Designing a minibinder against a DUF4097 domain protein

The target is a DUF4097 domain-containing protein from the Kangiellaceae, and the sequence used may represent just one of its domains. The binding site runs across a series of strands and their connecting loops, where acidic side chains lie beside valines and asparagines. The starting binder has 68 residues, forming two helices and a short tail.

Target sequence: MKTLIYTSAIVALSVFGTASQAEESKSFSQTYDFNATGSVSVENINGSIEVSGWDKDEIALEYVITADNEKDLKRIEVIIDHTDKDFDVEVDFKSSGMFNWGGGSGEVDFVLKVPNKAKLNSIDSVNGAITIVGMHSDVQADAVNGKITIEGSSGDVSADTVNGKIIIRMARLGSSQRIKADSVNGDIAVYAPADSSFKLSSETLNGDLSNDFGIEVDEGEYVGAEMNGSYNGGGASLSFDTVNGDIEILKN

Starting binder: MRERSKRRREFRDLKKKLRREKAELIESAREIRRNGGFTREDILELIERQIRIDEIVEALQSFGTFRD

Predicted structure:
């Protein structure tokens, strides 16, 4: 039996591991009608975010909250604010105020299916991996301590982390697309089809640069490197920068 | 102003500050590379920017714990 919930009603299923561990969890699953070109944002703190595109005018949202005990579990809130054009999810770790002497923690792991033409306006996590697959419009992903993996994209992409690797695999790369990836401590790997067309600007201070597209790497006298150039007459604008890490641009 | 609204604003302000500091660090590294040198001043600037980034990261991580 399918249930469509269009308001703030939440159905939660709690699963307790009676034989295994002290951890507690709470699951949520709901589908929302949504415009195919709407805007989606997810702001997480601890935990992963997986987003995939599909050819339906709806969002399927699933998440699991995990915490050390039932008290901590109840202090983690997922807040959903949505219209048919804007879908916003955020996580709040509520302070106890009175008895919080060592902290505690938990995490929320998200799985979303969204219209593949929707804009991923902000997919953010502080501690956790971000994986985005099959989006045909703009994607913006930001991590702090975590890997960002974006696959099967055909729109604009912006990926930023501080400590972690960025992997971007474009399904198509040309026209007026803009693809940007920045890290501080981490490698960047970008895969693009051989028939791509683009102009590249890429730099690292401590690390190596390489590409499969015949763009010259200009190494500094004692540190650093940059690679700037065009492939197939230009088209998409590519900008990839890290401070401590390698950058590779590879053919699919 | 409600407590959740203040915390939400603080969190988002820290993320915005982090983006700015990251962009400035990357630009500083770019300028040092292009100028062909690592002066003592250059090294100190990079260290100071990294320290500020680490402080913002720590502050952001505190929103994922149960203490204020």
């Amino acid at each position: 039996m399918k249930t469509l919930i269009y308001t703030s009603a939440i159905v939660a299923l709690s699963v307790f591991g009676t034989a295994s561990q002290a951890e507690e969890s709470k699951s949520f699953s709901q589908t929302y009608d949504f415009n195919a070109t709407g805007s989606v944002s997810v702001e997480n703190i601890n935990g992963s975010i997986e987003v995939s595109g599909w050819d339906k005018d709806e969002i399927a949202l699933e998440y699991v909250i995990t915490a050390d005990n039932e008290k901590d579990l109840k202090r983690i809130e997922v807040i959903i604010d949505h219209t048919d054009k804007d879908f916003d999810v955020e996580v709040d770790f509520k302070s106890s105020g009175m008895f919080n002497w060592g902290g505690g923690s938990g995490e929320v792991d998200f799985v979303l299916k969204v219209p593949n033409k929707a804009k991923l306006n902000s997919i953010d996590s502080v501690n956790g991996a971000i994986t985005i697959v099959g989006m045909h419009s703009d994607v913006q992903a930001d991590a702090v301590n975590g890997k960002i993996t974006i696959e099967g994209s055909s729109g604009d992409v912006s990926a930023d982390t501080v400590n972690g690797k960025i992997i971007i695999r474009m399904a198509r790369l040309g026209s007026s697309q803009r693809i940007k990836a920045d890290s501080v401590n981490g490698d960047i790997a970008v895969y693009a089809p051989a028939d791509s067309s683009f102009k590249l600007s890429s730099e690292t201070l401590n690390g190596d640069l390489s590409n499969d597209f015949g763009i010259e790497v200009d190494e500094g006298e004692y540190v650093g490197a940059e690679m700037n150039g065009s492939y197939n007459g230009g088209g998409a604008s590519l900008s990839f920068d890290t401070v401590n890490g390698d950058i590779e641009i590879l053919k699919n | 102003m409600r407590e959740r609204s203040k915390r939400r604003r603080e969190f988002r302000d820290l993320k915005k500050k982090l983006r700015r500091e990251k962009a400035e660090l990357i630009e500083s590294a770019r300028e040092i590379r292009r100028n062909g040198g690592f002066t003592r001043e250059d090294i100190l600037e990079l260290i100071e920017r990294q320290i500020r980034i680490d402080e913002i990261v720590e502050a952001l991580q505190s929103f994922g714990t149960f203490r204020d």

All structures and effects on binding here are computed predictions, not measurements. Each variant is built on the best design so far, the incumbent, and compared with it. Substitutions are always in the binder.

The first variant is A29G+R33E+R34H+V57I. Binder Ala29 and Val57 rest on target Leu205 and Val144 respectively, both arginines form salt bridges with target Glu203, and Arg33 also reaches Glu226. Predicted binding is essentially unchanged, so the incumbent stays. Glu33 now faces like charges, while His34 hydrogen-bonds to both glutamates and Ile57 extends to target Val162. Either the salt bridges are dispensable or these gains offset them.

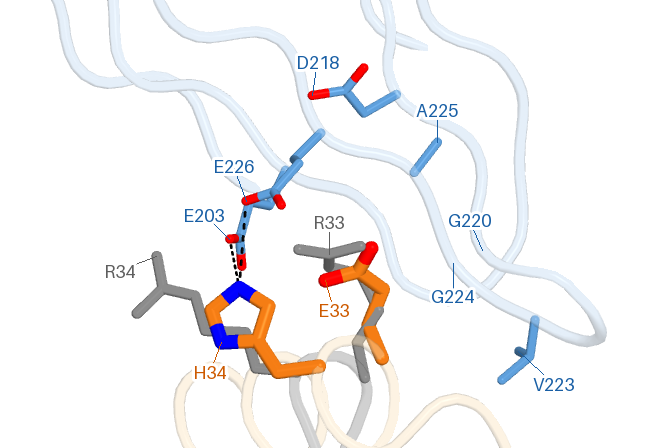
R33E and R34H near target Glu203 and Glu226, with old side chains gray, new ones orange and target residues blue. These views use one predicted model apiece and draw its polar contacts as dashes; the text goes by what most predictions agree on, which may be fewer bonds.

R4H+R7L+R19Y+F38P replaces arginines paired with target Glu90, Asp92 and Asp142, in that order, and a phenylalanine lying against target Tyr222 and Val223. It is predicted to bind worse. His4 hydrogen-bonds to Asp92, Leu7 only grazes the target, Tyr19 rests on Asp142, and Pro38 keeps just Val223. Removing positive charge from an acidic surface is a plausible cause.

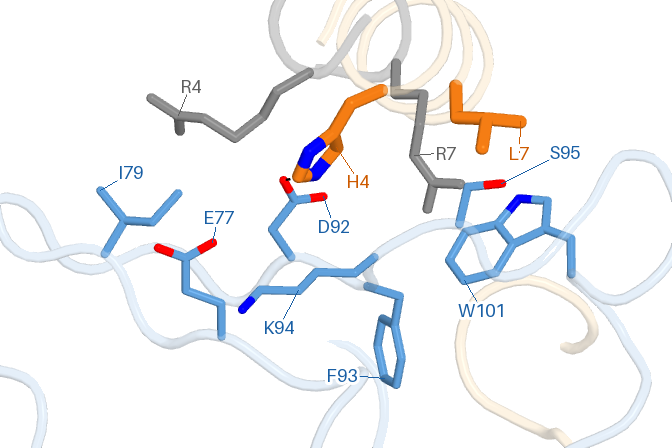
R4H and R7L beside target Ile79, Asp92, Phe93 and Lys94.

In F38Y+L46W+Q50D+F63M, only binder Phe38 starts with substantial contacts. Leu46 brushes target Leu205, Phe63 brushes target Ile45 and Phe93, and Gln50 has no consistent partner. The predicted effect is strongly negative. Tyr38 trades Tyr222 for Leu205, and Trp46 gains packing on Leu205 and target Val243, so the contacts do not explain the loss.

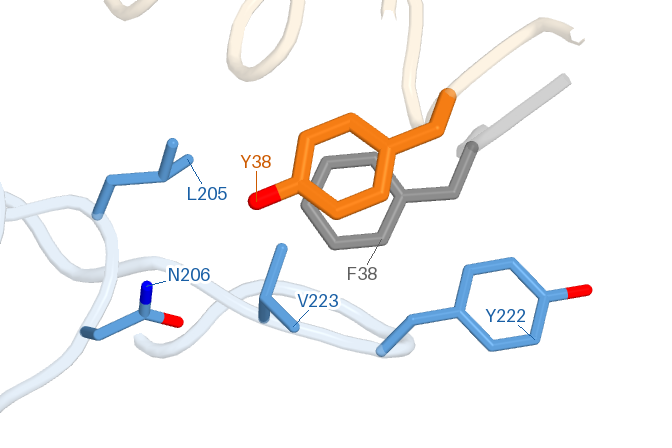
F38Y with target Leu205, Tyr222 and Val223.

R33N+G36S+L60M+F63V alters the arginine bridging target Glu203 and Glu226, a glycine near target Tyr222, the leucine on target Val126, and Phe63 again. This variant comes out far behind in the prediction. Asn33 hydrogen-bonds to the backbone of target Thr204, Met60 stays on Val126, and binder Phe66 loses target Ile76. Since a variant with glutamate at 33 is tolerated, the lost salt bridges seem an insufficient explanation. The other substitutions may disturb the binder's own shape.

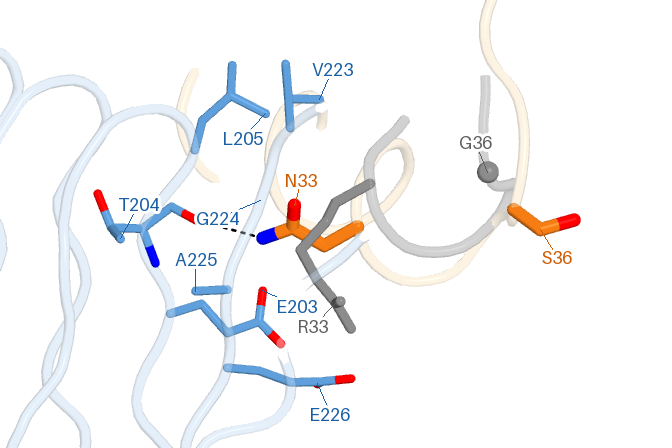
R33N and G36S near target Glu203, Thr204 and Gly224.

Next comes R7P+R8W+R12G+Q61Y. The arginines pair with target Asp92, Glu90 and Glu43, and Gln61 hydrogen-bonds to target Asn127. Predicted binding is much worse. The binder shifts, Pro7 and Gly12 make no lasting contact, Trp8 settles on target Ile45 and Met98, and Tyr61 leans on Asn127. Besides removing charge, proline and glycine probably weaken the first helix.

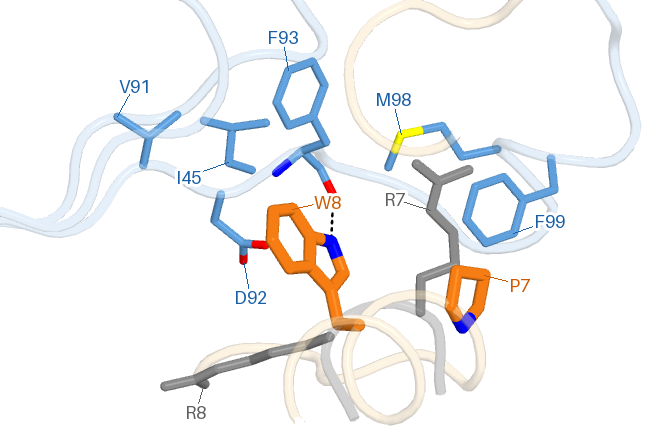
R8W and R7P near target Ile45, Asp92 and Met98, with the old binder laid onto the new pose.

R4M+R33K changes Arg4, which lies on target Ile79 and pairs with Glu90, together with Arg33 on its glutamates. The pair is predicted to be damaging. Lys33 keeps its packing and the bridge to Glu226, though not Glu203, whereas Met4 leaves the interface. Given the earlier tolerance at 33, position 4 is the likelier cause.

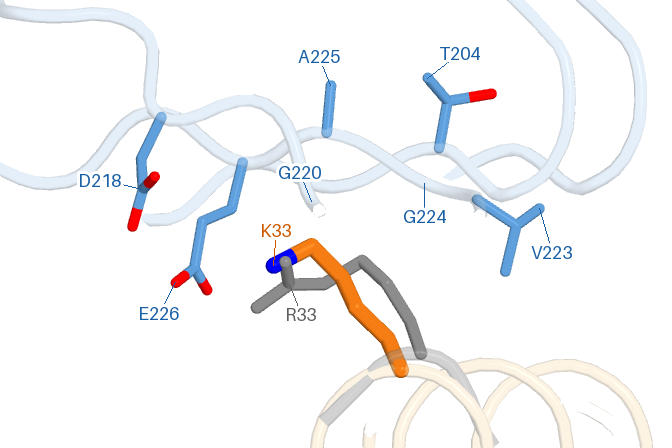
R33K beside target Gly224, Ala225 and Glu226.

R8K+R30F+R33F+T65A involves Arg8 on target Glu90, Arg30 on target Glu203 and Asp241, Arg33 once more, and a threonine skimming target Phe93 and Gly104. It falls behind in the prediction. Lys8 preserves its salt bridge, but the phenylalanines offer only packing, and binder Phe66 loses its backbone hydrogen bonds. Aromatic rings may be poor partners for this acidic patch.

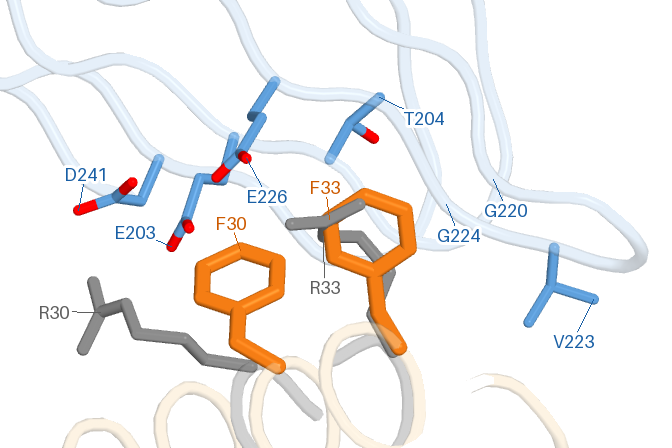
R33F and R30F among target Glu203, Gly224, Glu226 and Asp241.

R4H+R7I+F66L+R67F changes the arginines facing target Glu90 and Asp92, along with the tail. There Phe66 nestles among target Asp72, Arg75, Ile76, Phe93, Gly104 and Ser105, while Arg67 makes only glancing contact. The result is predicted to bind far worse. Both salt bridges disappear, Leu66 holds only a backbone hydrogen bond to target Gly103, and Phe67 lies on Gly102 and Gly103. The binder probably loses its grip in both regions.

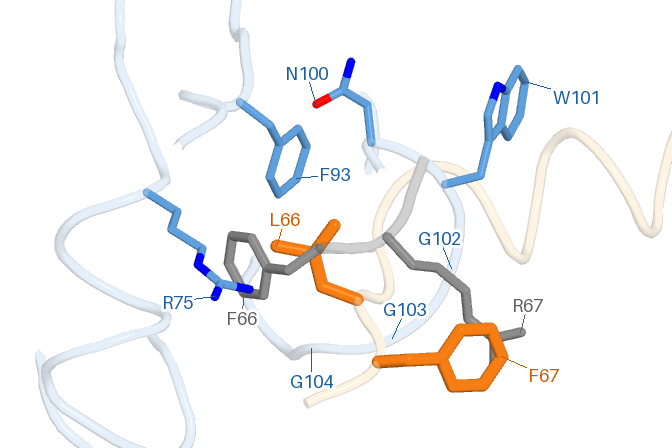
F66L and R67F near target Arg75, Phe93, Gly102 and Gly103.

R7Y+F38W+L46E+D68S replaces Arg7 on target Asp92, Phe38 on target Tyr222 and Val223, the peripheral Leu46, and an aspartate hydrogen-bonded to target Ser95. The predicted effect is large and negative. The pose moves, Trp38 lies on Leu205 and Val223, and the other new residues make little or no contact. The lost Asp92 bridge may contribute, as may a charge at the formerly hydrophobic position 46.

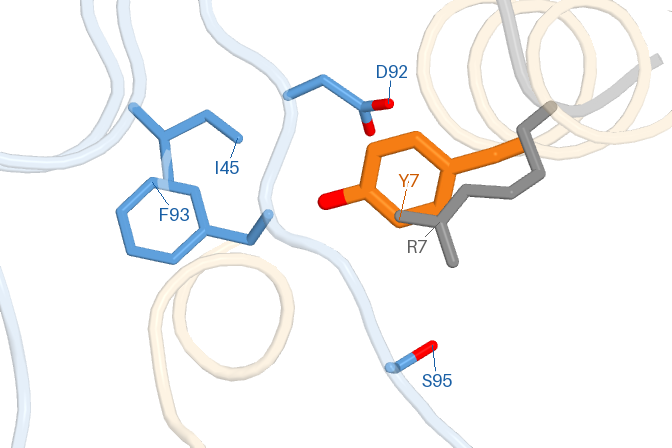
R7Y beside target Ile45, Asp92, Phe93 and Ser95.

In K22R+R67H, the original lysine hydrogen-bonds to the backbone of target Thr161 and touches Val162, while Arg67 skims the target loop around Gly102. This variant is predicted to bind better and becomes the incumbent. Arg22 forms a salt bridge with target Asp142 and packs against Asp160 and Val184, and His67 has no stable contact. The longer reach of arginine is a likely explanation, although neither substitution is tried alone.

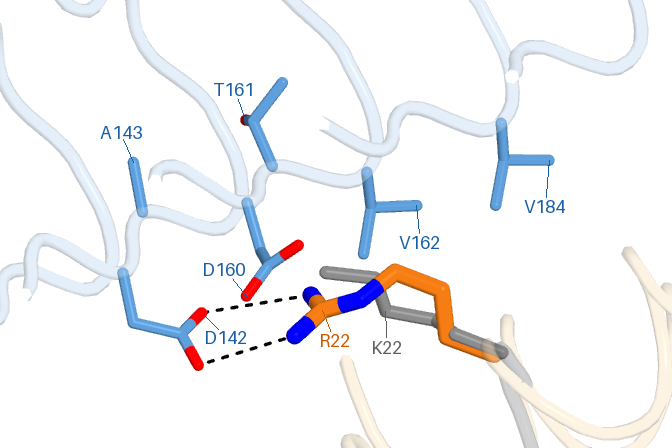
K22R among target Asp142, Asp160, Thr161 and Val184.

R4I+K15R+L60Y+F63L starts from Arg4, now paired with target Glu77, Lys15 between target Glu43 and Asp124, Leu60 on target Val126, and the lightly engaged Phe63. It is predicted to be very damaging. The binder shifts, Ile4 loses the salt bridge, and Arg15 keeps only Asp124. Tyr60 spreads over target Ile45 and Val126 while binder Phe11 loses Val126, which suggests crowding.

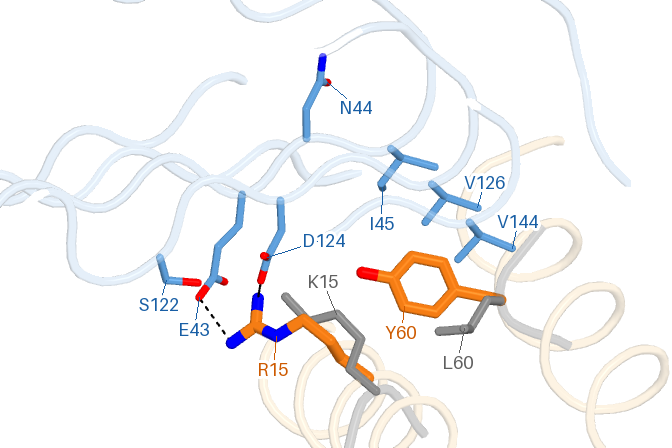
K15R and L60Y near target Glu43, Ile45, Asp124 and Val126.

Q61E+D68N changes the glutamine bonded to target Asn127 and a terminal aspartate with no regular partner in the incumbent. The pair is predicted to be tolerated, without gain, and is not kept. Glu61 hydrogen-bonds to target Asn127 and Asn145, and Asn68 touches target Asn100. These probably exposed polar contacts seem to add little.

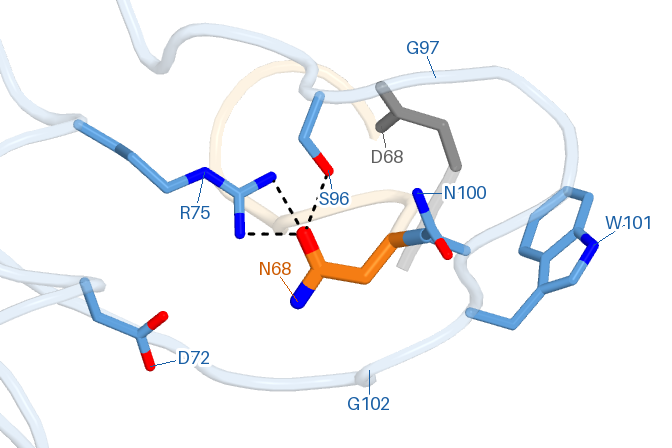
D68N near target Arg75 and Asn100, with the old binder laid onto the new pose.

R8E+F63M+F66L+D68N reverses the charge facing target Glu90, replaces Phe66 in its pocket by target Ile76 and Phe93, and alters the loosely engaged Phe63 and Asp68. Predicted binding drops sharply. Glu8 sits close to target Glu90 and Asp92, and Leu66 barely reaches the target. Charge repulsion and a vacated pocket are both credible causes.

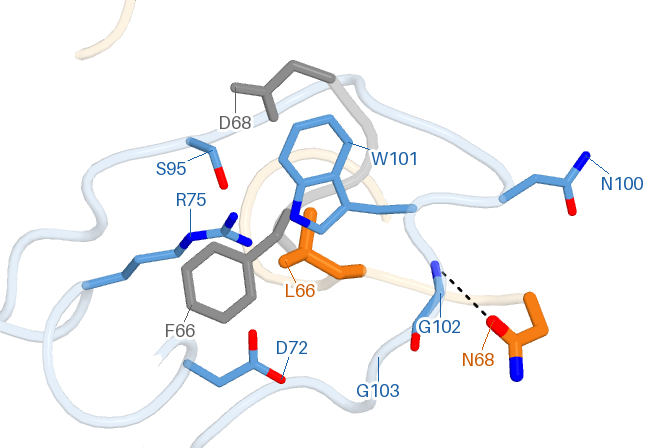
F66L and D68N near target Asp72, Arg75 and Trp101.

F11Y+F66Y adds a hydroxyl to Phe11, which covers target Ile45 and Val126, and to Phe66 in its pocket. The variant ends up far behind in the prediction. Both tyrosines make only faint contact, with Tyr66 left skimming target Phe93 and Ser95. The pocket may have no room or partner for a hydroxyl.

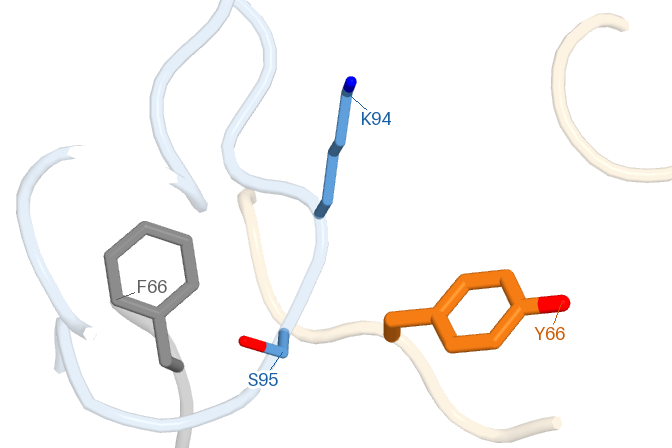
F66Y near target Lys94 and Ser95, with the old binder laid onto the new pose.

F11Y+K15R again replaces the ring on target Ile45 and Val126, this time with the lysine bridging target Glu43 and Asp124. The predicted effect is neutral, and the incumbent stands. Tyr11 hydrogen-bonds to the backbone of target Asn44, while Arg15 pairs with target Asp124 and Asp142 and bonds to nearby backbone. Tyrosine can thus be accommodated at 11, pointing to F66Y as the main liability in the previous variant.

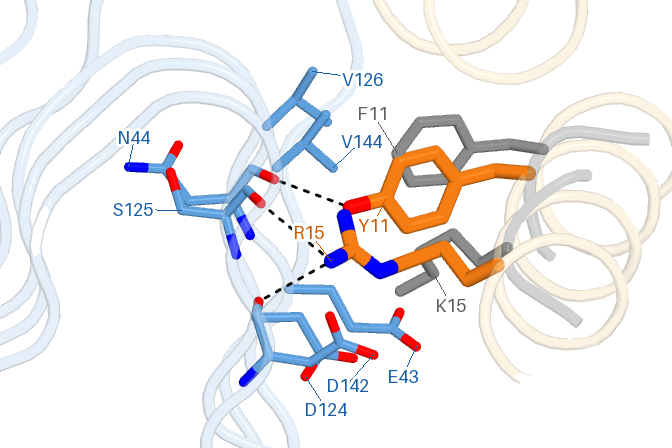
K15R and F11Y with target Glu43, Asn44, Asp124 and Asp142.

E10R+K15R+V57W+Q61E changes a glutamate with no target partner, Lys15 on target Glu43 and Asp124, Val57 on target Val144, and Gln61 on target Asn127. The combination is predicted to be advantageous and becomes the incumbent. Trp57 packs on target Val144 and Asn145 and hydrogen-bonds to Asn127, as Glu61 also does. Arg15 pairs with target Asp142 and bonds to the backbone of Ser125 and Asp142. Because K15R and Q61E each appear in neutral variants, tryptophan is an appealing explanation, but it is not isolated. Arg10 remains unpartnered, though its charge could help at a distance.

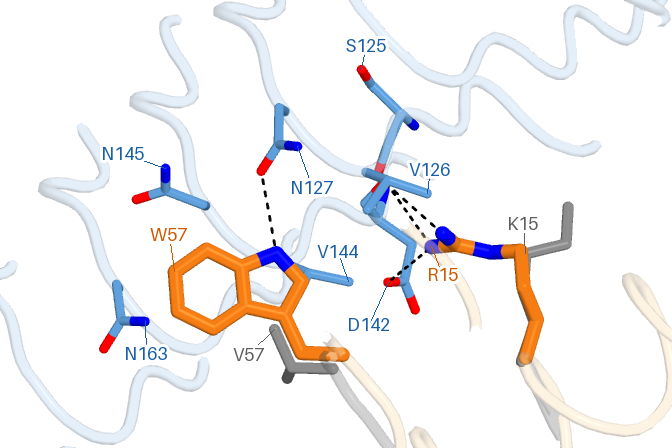
K15R and V57W among target Ser125, Asn127, Asp142, Val144 and Asn145.

I26L+R34M replaces an isoleucine on target Asp182 and an arginine paired with target Glu203. It comes out level in the prediction and is not adopted. Leu26 extends to target Asp241, Thr242 and Val243, while Met34 loses contact. The added packing may balance the lost salt bridge, or neither may matter much.

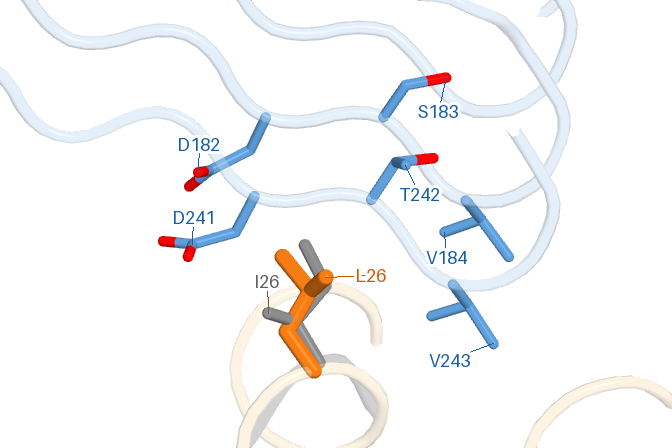
I26L beside target Asp182, Asp241, Thr242 and Val243.

The best design overall carries E10R+K15R+K22R+V57W+Q61E+R67H. It is predicted to bind far better than the starting binder, with a confidently modelled interface.

Final binder: MRERSKRRRRFRDLRKKLRRERAELIESAREIRRNGGFTREDILELIERQIRIDEIWEALESFGTFHD

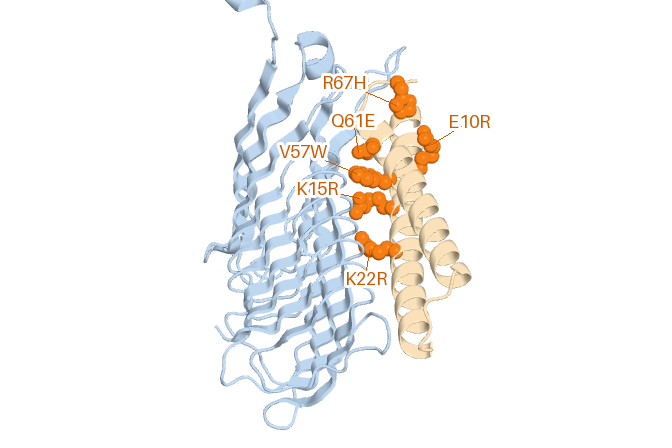
The final complex, with the target pale blue, the binder pale orange and side chains that differ from the start as orange spheres.

Against this target, the predictions favor a positively charged first helix. Arginines at binder positions 4, 7, 8 and 12 meet target Glu43, Glu90 and Asp92, and those at 15 and 22 converge on Asp142. Charge at 33 and 34 appears more negotiable. Alongside these salt bridges, binder Phe11, Leu18, Leu25 and Leu60 cover the target's row of valines, Phe38 rests on target Leu205 and Val223, and tryptophan at 57 suits the patch of target Asn127, Val144 and Asn145. In the tail, the predictions favor phenylalanine at 66, against target Ile76 and Phe93.

They disfavor leucine or tyrosine at 66, and stripping charge or placing helix-breaking residues near the binder's N terminus. Every variant altering Phe38, Leu46, Leu60 or Phe63 also falls behind in the prediction, so these hydrophobic residues are best retained, although they are only ever changed together with others.